The target is a putative tRNA (cytidine(34)-2'-O)-methyltransferase from the SAR202 cluster.

Target sequence: MDCQPKLNVVLVTPEIPQNTGNIIRLCANVGAILHLVKPLGFRLDNSNLRRASLDYSDLVDIRLHDSIDSFWDGLSIETIYGAAISGSVLYTTPKYNPGDSIILGPESVGLPENILGRISPQNRVHIPMAPANRSLNISNATAIIVYEMWRQINFLGASISQYKDRSYFS

Starting minibinder sequence: SDTLTFRLDLANPYKVEVRRDGQWIEYTSENGLFVIQDGDQYLLIGFDEDNDGVPALEVADNEEELEAALQ

Computed backbone of the complex, before any changes:
């Protein structure tokens, strides 16, 4: 009864590894499950050893799907939202619940129409921007939307601090 | 399965856990590079110092692509 499902962040065919990496960090920070839909549009370019602190854990759960259908078929009754510039709904308008999903498309083109068309119009959300031909980096867009979703579910799973020596910004 | 489930610990780049047959299976690495077979494909996970503790991910569709990615 008290077990609440996590928020889901879905990246469809992500193209830029730095953006995916930033979103991995975001998902670890908010306790969201990250879903990646193949193909991944980037390559490993450096695998040097990494030093890490072992006085805490920094876990993130990731699902790598062969297709968007693999993601969709694994869902229960929770609501799926799509982020699109063409979305008619302000991202703050929906009532988000635990287990809800936000889908973001590839950096170059955004959500393809065959995916966007499967999302009800009231679940196609946008982030407002100042007038001009502007765009948002996908990792920033994801953070904005996910934190609003998390705010509406009362920051479920958040804690004040486990390790007070850590920098708040990194 | 058409979904590979895994878990990263961003504080410990020498370990990845993969969900297999209802169990978490631990993979370890001495250099922050992991190669995880998923059917006929391979998931490559690379941790390095330049990514601020955040991994790079790549999928190789066959052994030829895997060899190319590892060069």
């Amino acid at each position: 009864m008290d077990c609440q499902p996590k928020l889901n962040v879905v990246l469809v065919t992500p193209e830029i590894p730095q953006n995916t990496g930033n979103i991995i960090r975001l998902c670890a920070n908010v306790g969201a499950i990250l879903h990646l839909v193949k193909p991944l549009g980037f390559r490993l370019d450096n695998s040097n050893l990494r030093r890490a602190s072992l006085d805490y854990s920094d876990l993130v759960d990731i699902r790598l799907h062969d297709s968007i259908d693999s993601f969709w078929d694994g869902l229960s009754i929770e609501t799926i939202y799509g982020a699109a510039i063409s979305g008619s709904v302000l991202y703050t308008t929906p009532k988000y619940n635990p287990g809800d999903s936000i889908i973001l498309g590839p950096e170059s083109v955004g959500l393809p129409e065959n995916i966007l068309g499967r999302i009800s119009p009231q679940n196609r959300v946008h982030i407002p921007m100042a007038p001009a031909n502007r765009s948002l980096n996908i990792s920033n867009a994801t953070a904005i939307i996910v934190y609003e979703m998390w705010r509406q579910i009362n920051f479920l799973g958040a804690s004040i601090s486990q390790y007070k020596d850590r920098s708040y910004f990194s | 399965s058409d979904t590979l489930t895994f878990r990263l610990d961003l504080a410990n780049p020498y370990k990845v856990e993969v969900r297999r047959d209802g169990q978490w299976i631990e993979y370890t690495s001495e250099n922050g590079l992991f190669v995880i077979q998923d059917g006929d494909q391979y998931l490559l996970i690379g941790f390095d110092e330049d990514n601020d503790g955040v991994p790079a991910l790549e999928v190789a569709d066959n052994e030829e692509e895997l060899e190319a990615a590892l060069q």

All structures, and every verdict on whether binding rose, fell or held steady, were computed rather than measured.

The mutant F6I+R7V was predicted to bind more weakly than the starting design, which remained the parent. Both positions lay in the binder's first strand. I6 kept the backbone hydrogen bond and side-chain contact that F6 had made with target I62. R7, however, had rested against target L59 and formed a salt bridge with target D61, whereas valine only grazed L59 and V60. Losing that charge pair may have been the cost, despite a new one between binder E65 and target R43, but neither mutation was tested alone.

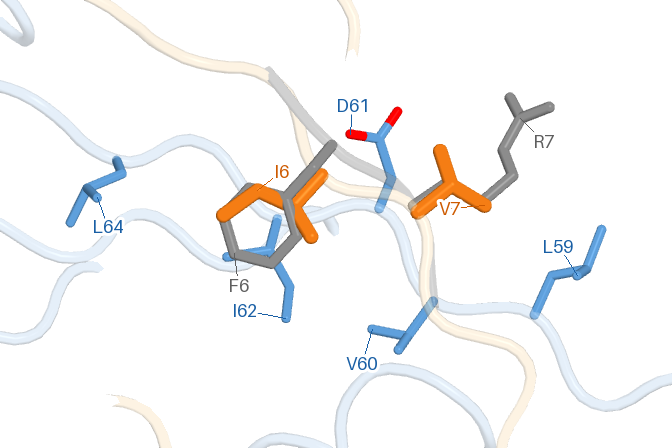
F6I+R7V near target L59, V60, D61 and I62, with old side chains in gray, new ones in orange and target residues in blue. Each close-up shows one of several predicted models, with close polar atoms joined by dashes; the description keeps to bonds found in a majority of the models.

F47L+E58D was predicted to impair binding. In the fifth strand, leucine found target L49, where F47 had only brushed target N48 and R50. In the sixth, aspartate kept the hydrogen bond from E58 to the backbone of target L44 and added a salt bridge with target R43. These apparent gains did not explain the result, and the pair was dropped.

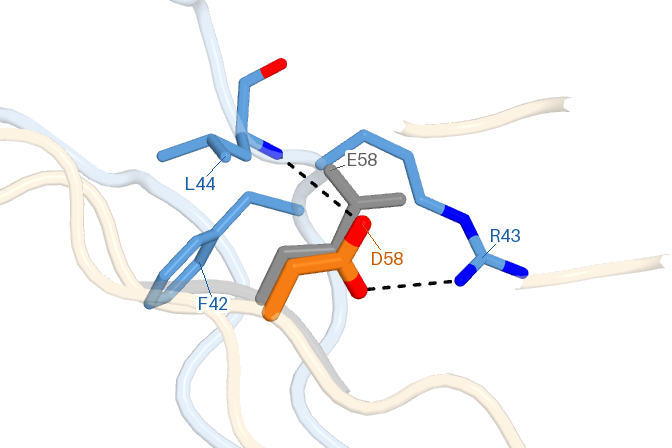
E58D beside target F42, R43 and L44.

A11L was predicted to diminish binding. In the loop after the first strand, alanine had touched target Y56, and leucine extended that contact to target S57 and D58. The extra reach did not help, perhaps because a bulky hydrophobic group suited this largely polar target loop poorly.

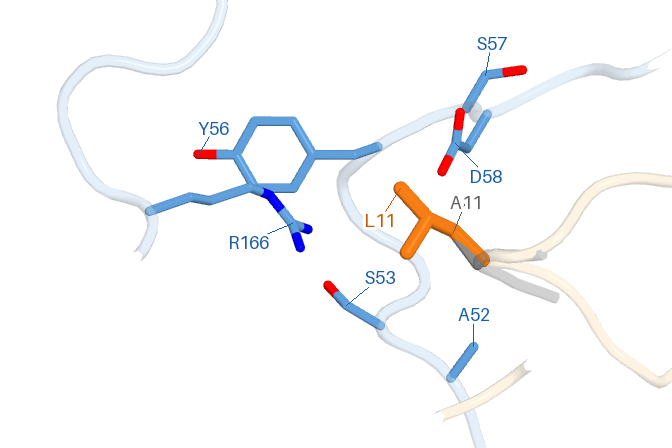
A11L with target Y56, S57 and D58.

With L8K, binding was predicted to diminish sharply. L8, in the first strand, had formed a backbone hydrogen bond with target V60 and nestled against V60 and I62. The lysine mutant could not be placed reliably on the target, so its contacts were unknown. Putting a charge against those hydrophobic residues was the likely problem.

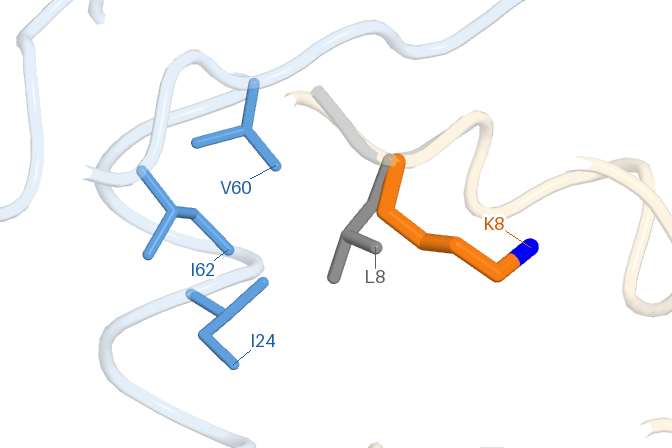
L8K with target I24, V60 and I62.

A56M+V59Y, both in the sixth strand, was predicted to bind more weakly. Methionine reached target P17, where alanine had merely skimmed target L44. Tyrosine kept the valine's contacts with target K38 and L40, added a hydrogen bond to K38 and touched target L64, while binder L43 lost its own contact with L64. The larger ring may have displaced a useful neighbor, although the methionine could also have been responsible.

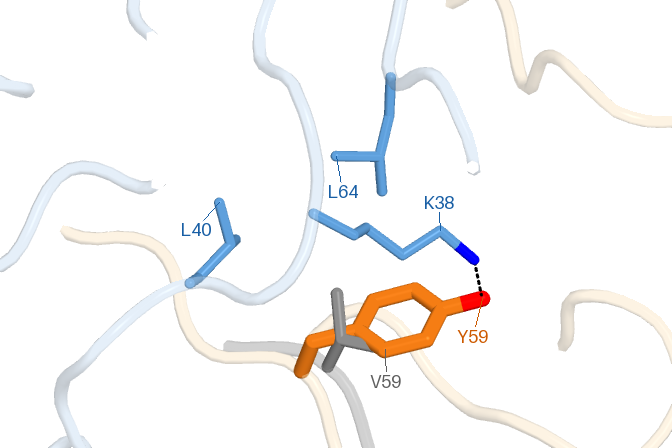
V59Y among target K38, L40 and L64.

N31L was predicted to impair binding. The loop asparagine had lain against target L49, but leucine hardly reached it. Offering one leucine to another looked reasonable chemically, yet in the model it loosened the contact.

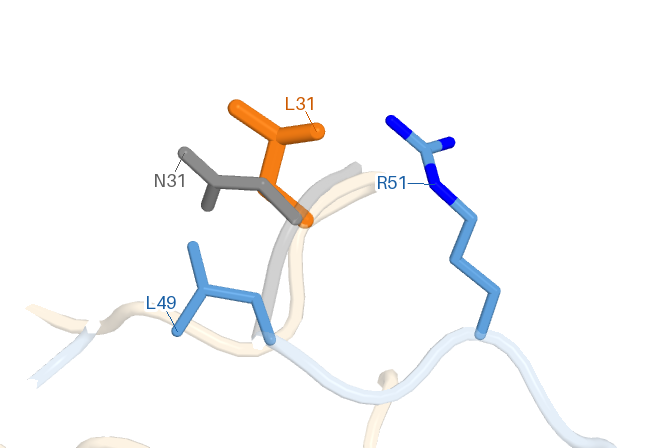
N31L near target L49 and R51.

For N12F, the prediction was weaker binding. This loop position traded contact with target L54 for contact with target R50 and R51, and the adjacent binder P13 came away from target A52. An aromatic ring can lie favorably along an arginine, but here it seemed to disturb the fit between the two loops.

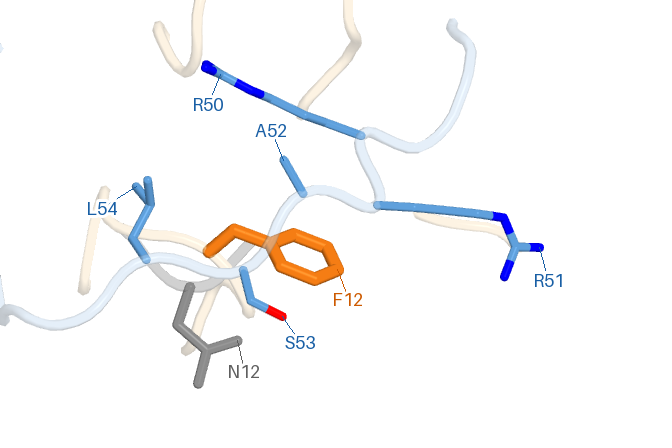
N12F beside the target stretch from R50 to L54.

L4K+L57V was predicted to diminish binding. In the first strand, lysine preserved the leucine's backbone hydrogen bond with target L64. In the sixth, L57 had leaned on target F42, while the shorter valine made only glancing contact with target L40, L44 and L64. Binder Q41 and V59 also let go of target K38, and binder L43 of target L64. An underfilled hydrophobic site was a plausible cause, though the lysine's share was unknown.

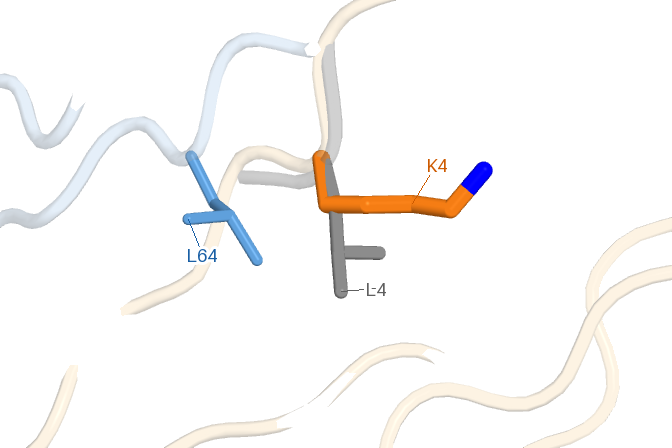
L4K next to target L64.

L33Y+L43A was predicted to bind more weakly. Tyrosine brought loop position 33 into fuller contact with target L44, but the binder's own L44 lost its contact with that residue. In the fifth strand, shortening L43 to alanine nearly removed its contact with target L64. The mutant appeared to give up more hydrophobic packing than it gained.

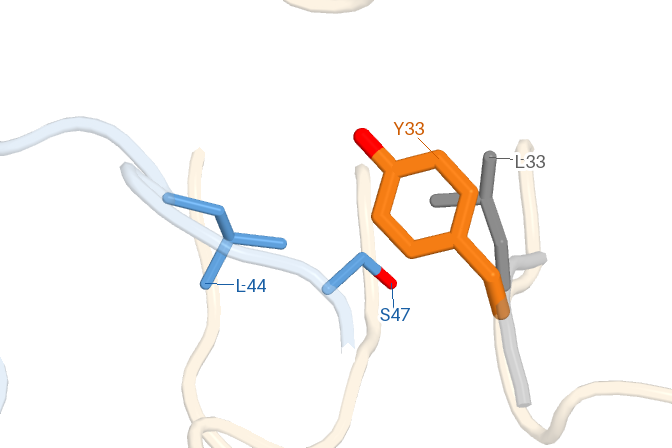
L33Y with target L44 and S47.

V54L+L57F was predicted to boost binding, and it became the parent. Both mutations lay in the sixth strand. Phenylalanine kept the contact with target F42 and extended to target I24 and L36, while leucine at 54 stayed against target G21 but left R25. Elsewhere, binder A11 gained a backbone hydrogen bond and packing with target L54, and binder D9 bonded to target S57, although binder L8 and L44 lost some packing. Better filling of a hydrophobic site by the ring was an attractive explanation, but the gain belonged to the pair.

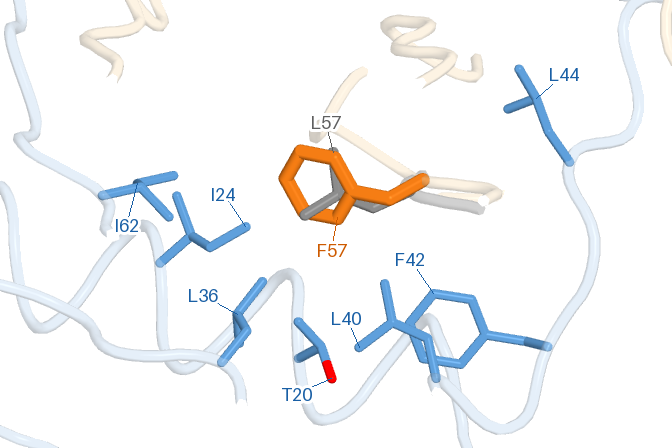
L57F among target I24, L36, L40 and F42.

On this new parent, A11S was predicted to impair binding severely. Alanine had fitted against target L54, Y56 and S57, with its backbone hydrogen-bonded to target R50 and L54. Serine retained only the Y56 contact and bonded to that residue's backbone instead. Binder D9 lost its bond to target S57, and binder N12 and P13 both parted from target S53. Together with A11L, this suggested that the loop needed a side chain both small and nonpolar here.

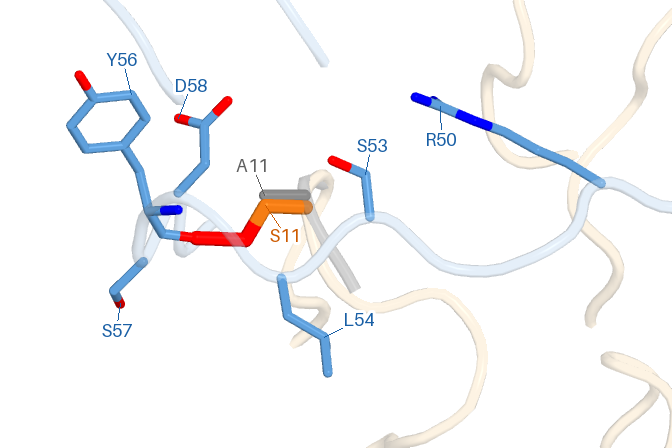
A11S with target R50, S53, L54, Y56 and S57.

F6L was predicted to improve binding and was carried forward into the parent. Like phenylalanine, leucine made a backbone hydrogen bond with target I62 and lay against its side chain. Binder F57 lost contact with target F42, and binder N51 lost a bond to the backbone of target P17, so the contacts did not account for the gain. Leucine may simply have fitted better, but the earlier isoleucine, tested only alongside R7V, gave no clean comparison.

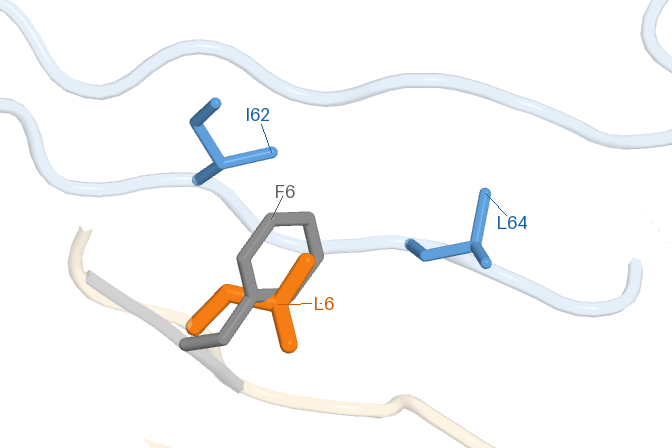
F6L beside target I62 and L64.

L8N+F57I was predicted to bind far more weakly, and the binder shifted on the target. Asparagine abandoned target V60 and I62 and bonded to the backbone of target L59 instead. Isoleucine at 57 kept target I24 but exchanged L36 for I62, while binder D9 and L10 lost some of their contacts. As with L8K, a polar residue at 8 may have unsettled the strand pairing, though removing the ring could have contributed.

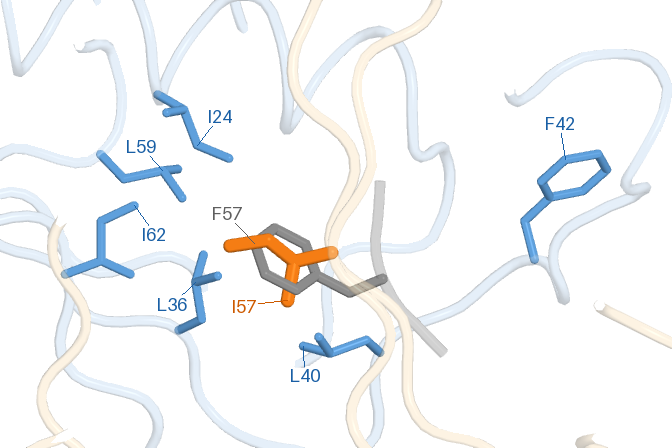
F57I with target I24, L36 and I62.

E58Q was predicted to diminish binding. Glutamine preserved the packing against target R43 and L44 and the hydrogen bond to the L44 backbone, but lacked the salt bridge that glutamate made with R43 in this parent. Because the side chains are so similar in shape, the comparison pointed to the negative charge. Charge was probably not the whole story, since aspartate had also formed that bridge in the unsuccessful F47L+E58D.

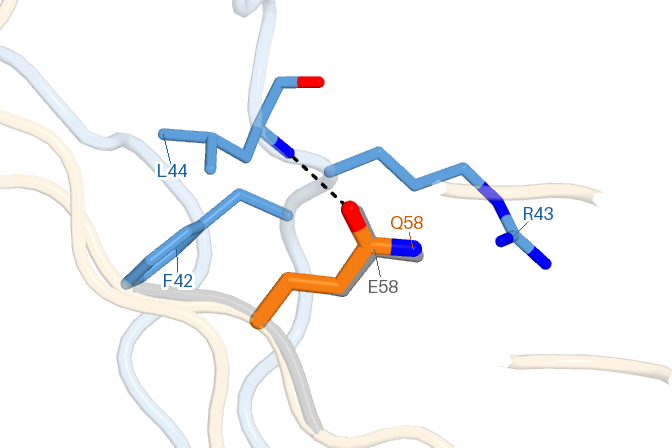
E58Q beside target R43 and L44.

Weaker binding was predicted for L8M+L44Y. Methionine reproduced the leucine's contacts with target V60 and I62, and in the fifth strand, tyrosine remained as marginal to target L44 as leucine had been. The losses appeared in the loop, where binder A11, N12 and P13 parted from target S57, S53 and R51, respectively. Neither mutation could be singled out.

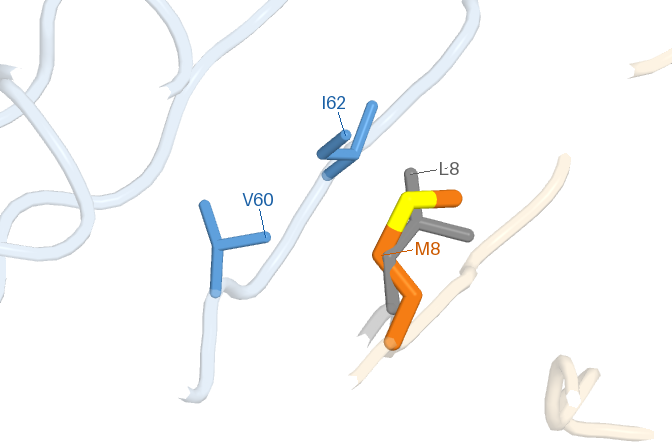
L8M against target V60 and I62.

L8I was predicted to leave binding about the same, and the parent was kept. Isoleucine held the backbone hydrogen bond with target V60 and the packing against target I62, though its side chain no longer rested on V60. Binder A11 and N12 again lost their contacts with target S57 and S53, so those losses alone were unlikely to explain the previous mutant. Position 8 evidently tolerated another branched hydrophobic residue.

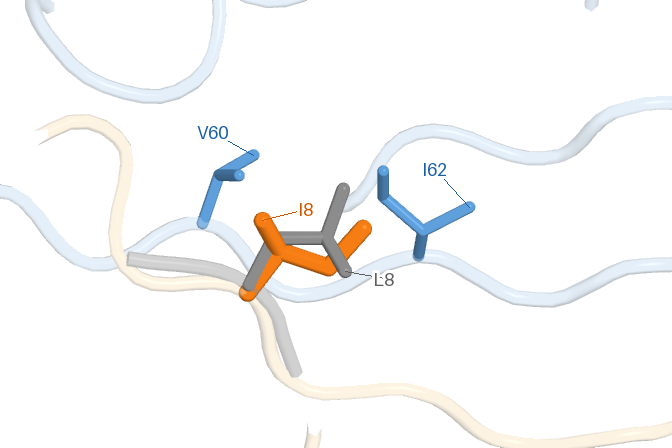
L8I against target V60 and I62.

D2S+L33Y was predicted to impair binding greatly. Near the binder's N-terminus, serine removed a like-charge pairing with target D66 while keeping the backbone hydrogen bond, which would ordinarily seem helpful. Tyrosine moved position 33 from target L49 to target L44. Binder A11 lost its bond to target R50, and binder P13 left target A52 and S53. Both mutants containing L33Y fared worse than their parents, which cast suspicion on the tyrosine without isolating it.

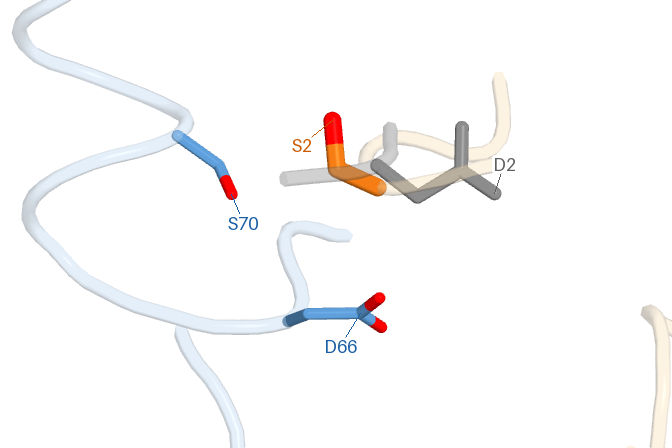
D2S near target D66 and S70.

L70F was predicted to bind much more weakly. This helix residue near the binder's C-terminus had only grazed target N46, and phenylalanine made no consistent contact with the target. Binder A11 nevertheless lost its hydrogen bonds to target R50 and L54, and new contacts from binder N51 and F57 did not compensate. The effect was presumably indirect, perhaps through the binder's own packing.

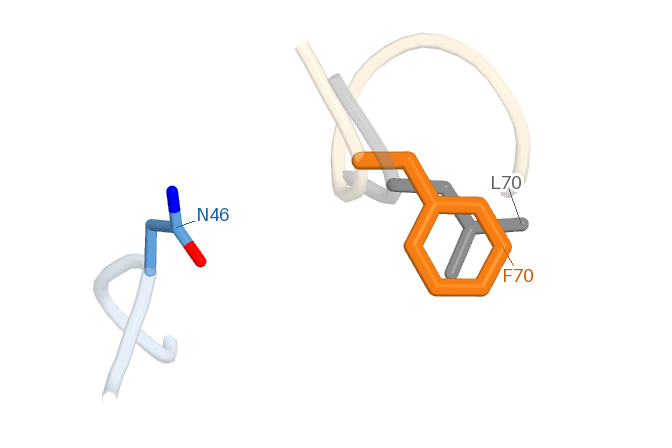
L70F near target N46.

The best design was therefore the starting sequence with F6L+V54L+L57F. It was predicted to bind far more tightly than the start, and its interface was modelled with confidence.

Final sequence: SDTLTLRLDLANPYKVEVRRDGQWIEYTSENGLFVIQDGDQYLLIGFDEDNDGLPAFEVADNEEELEAALQ

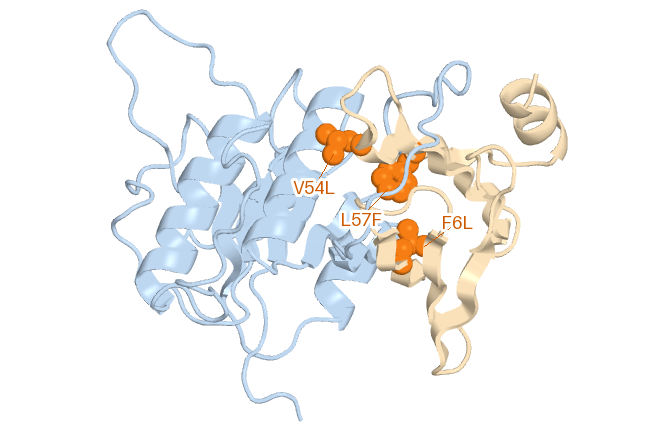
The whole final complex, with the target in pale blue, the binder in pale orange and the side chains that differ from the start as orange spheres.

Overall, the predictions favored a binder whose first strand paired with target V60, I62 and L64 through the backbones of positions 8, 6 and 4. They preferred leucine to phenylalanine at 6, and leucine or isoleucine at 8. In the following loop, they favored alanine at 11 and asparagine at 12, fitted against the target stretch from R50 to S57. In the sixth strand, they favored leucine at 54 together with phenylalanine at 57, covering target G21, I24 and L36, and glutamate at 58 facing target R43.

The changes to avoid, by the same predictions, were lysine at 8, extra bulk or a hydroxyl at 11, phenylalanine at 12 or 70, leucine at 31 and loss of the charge at 58. Asparagine at 8, tyrosine at 33 or 59, and smaller residues at 7, 43 or 57 also fared poorly, but only in pairs, so the case against them was less certain.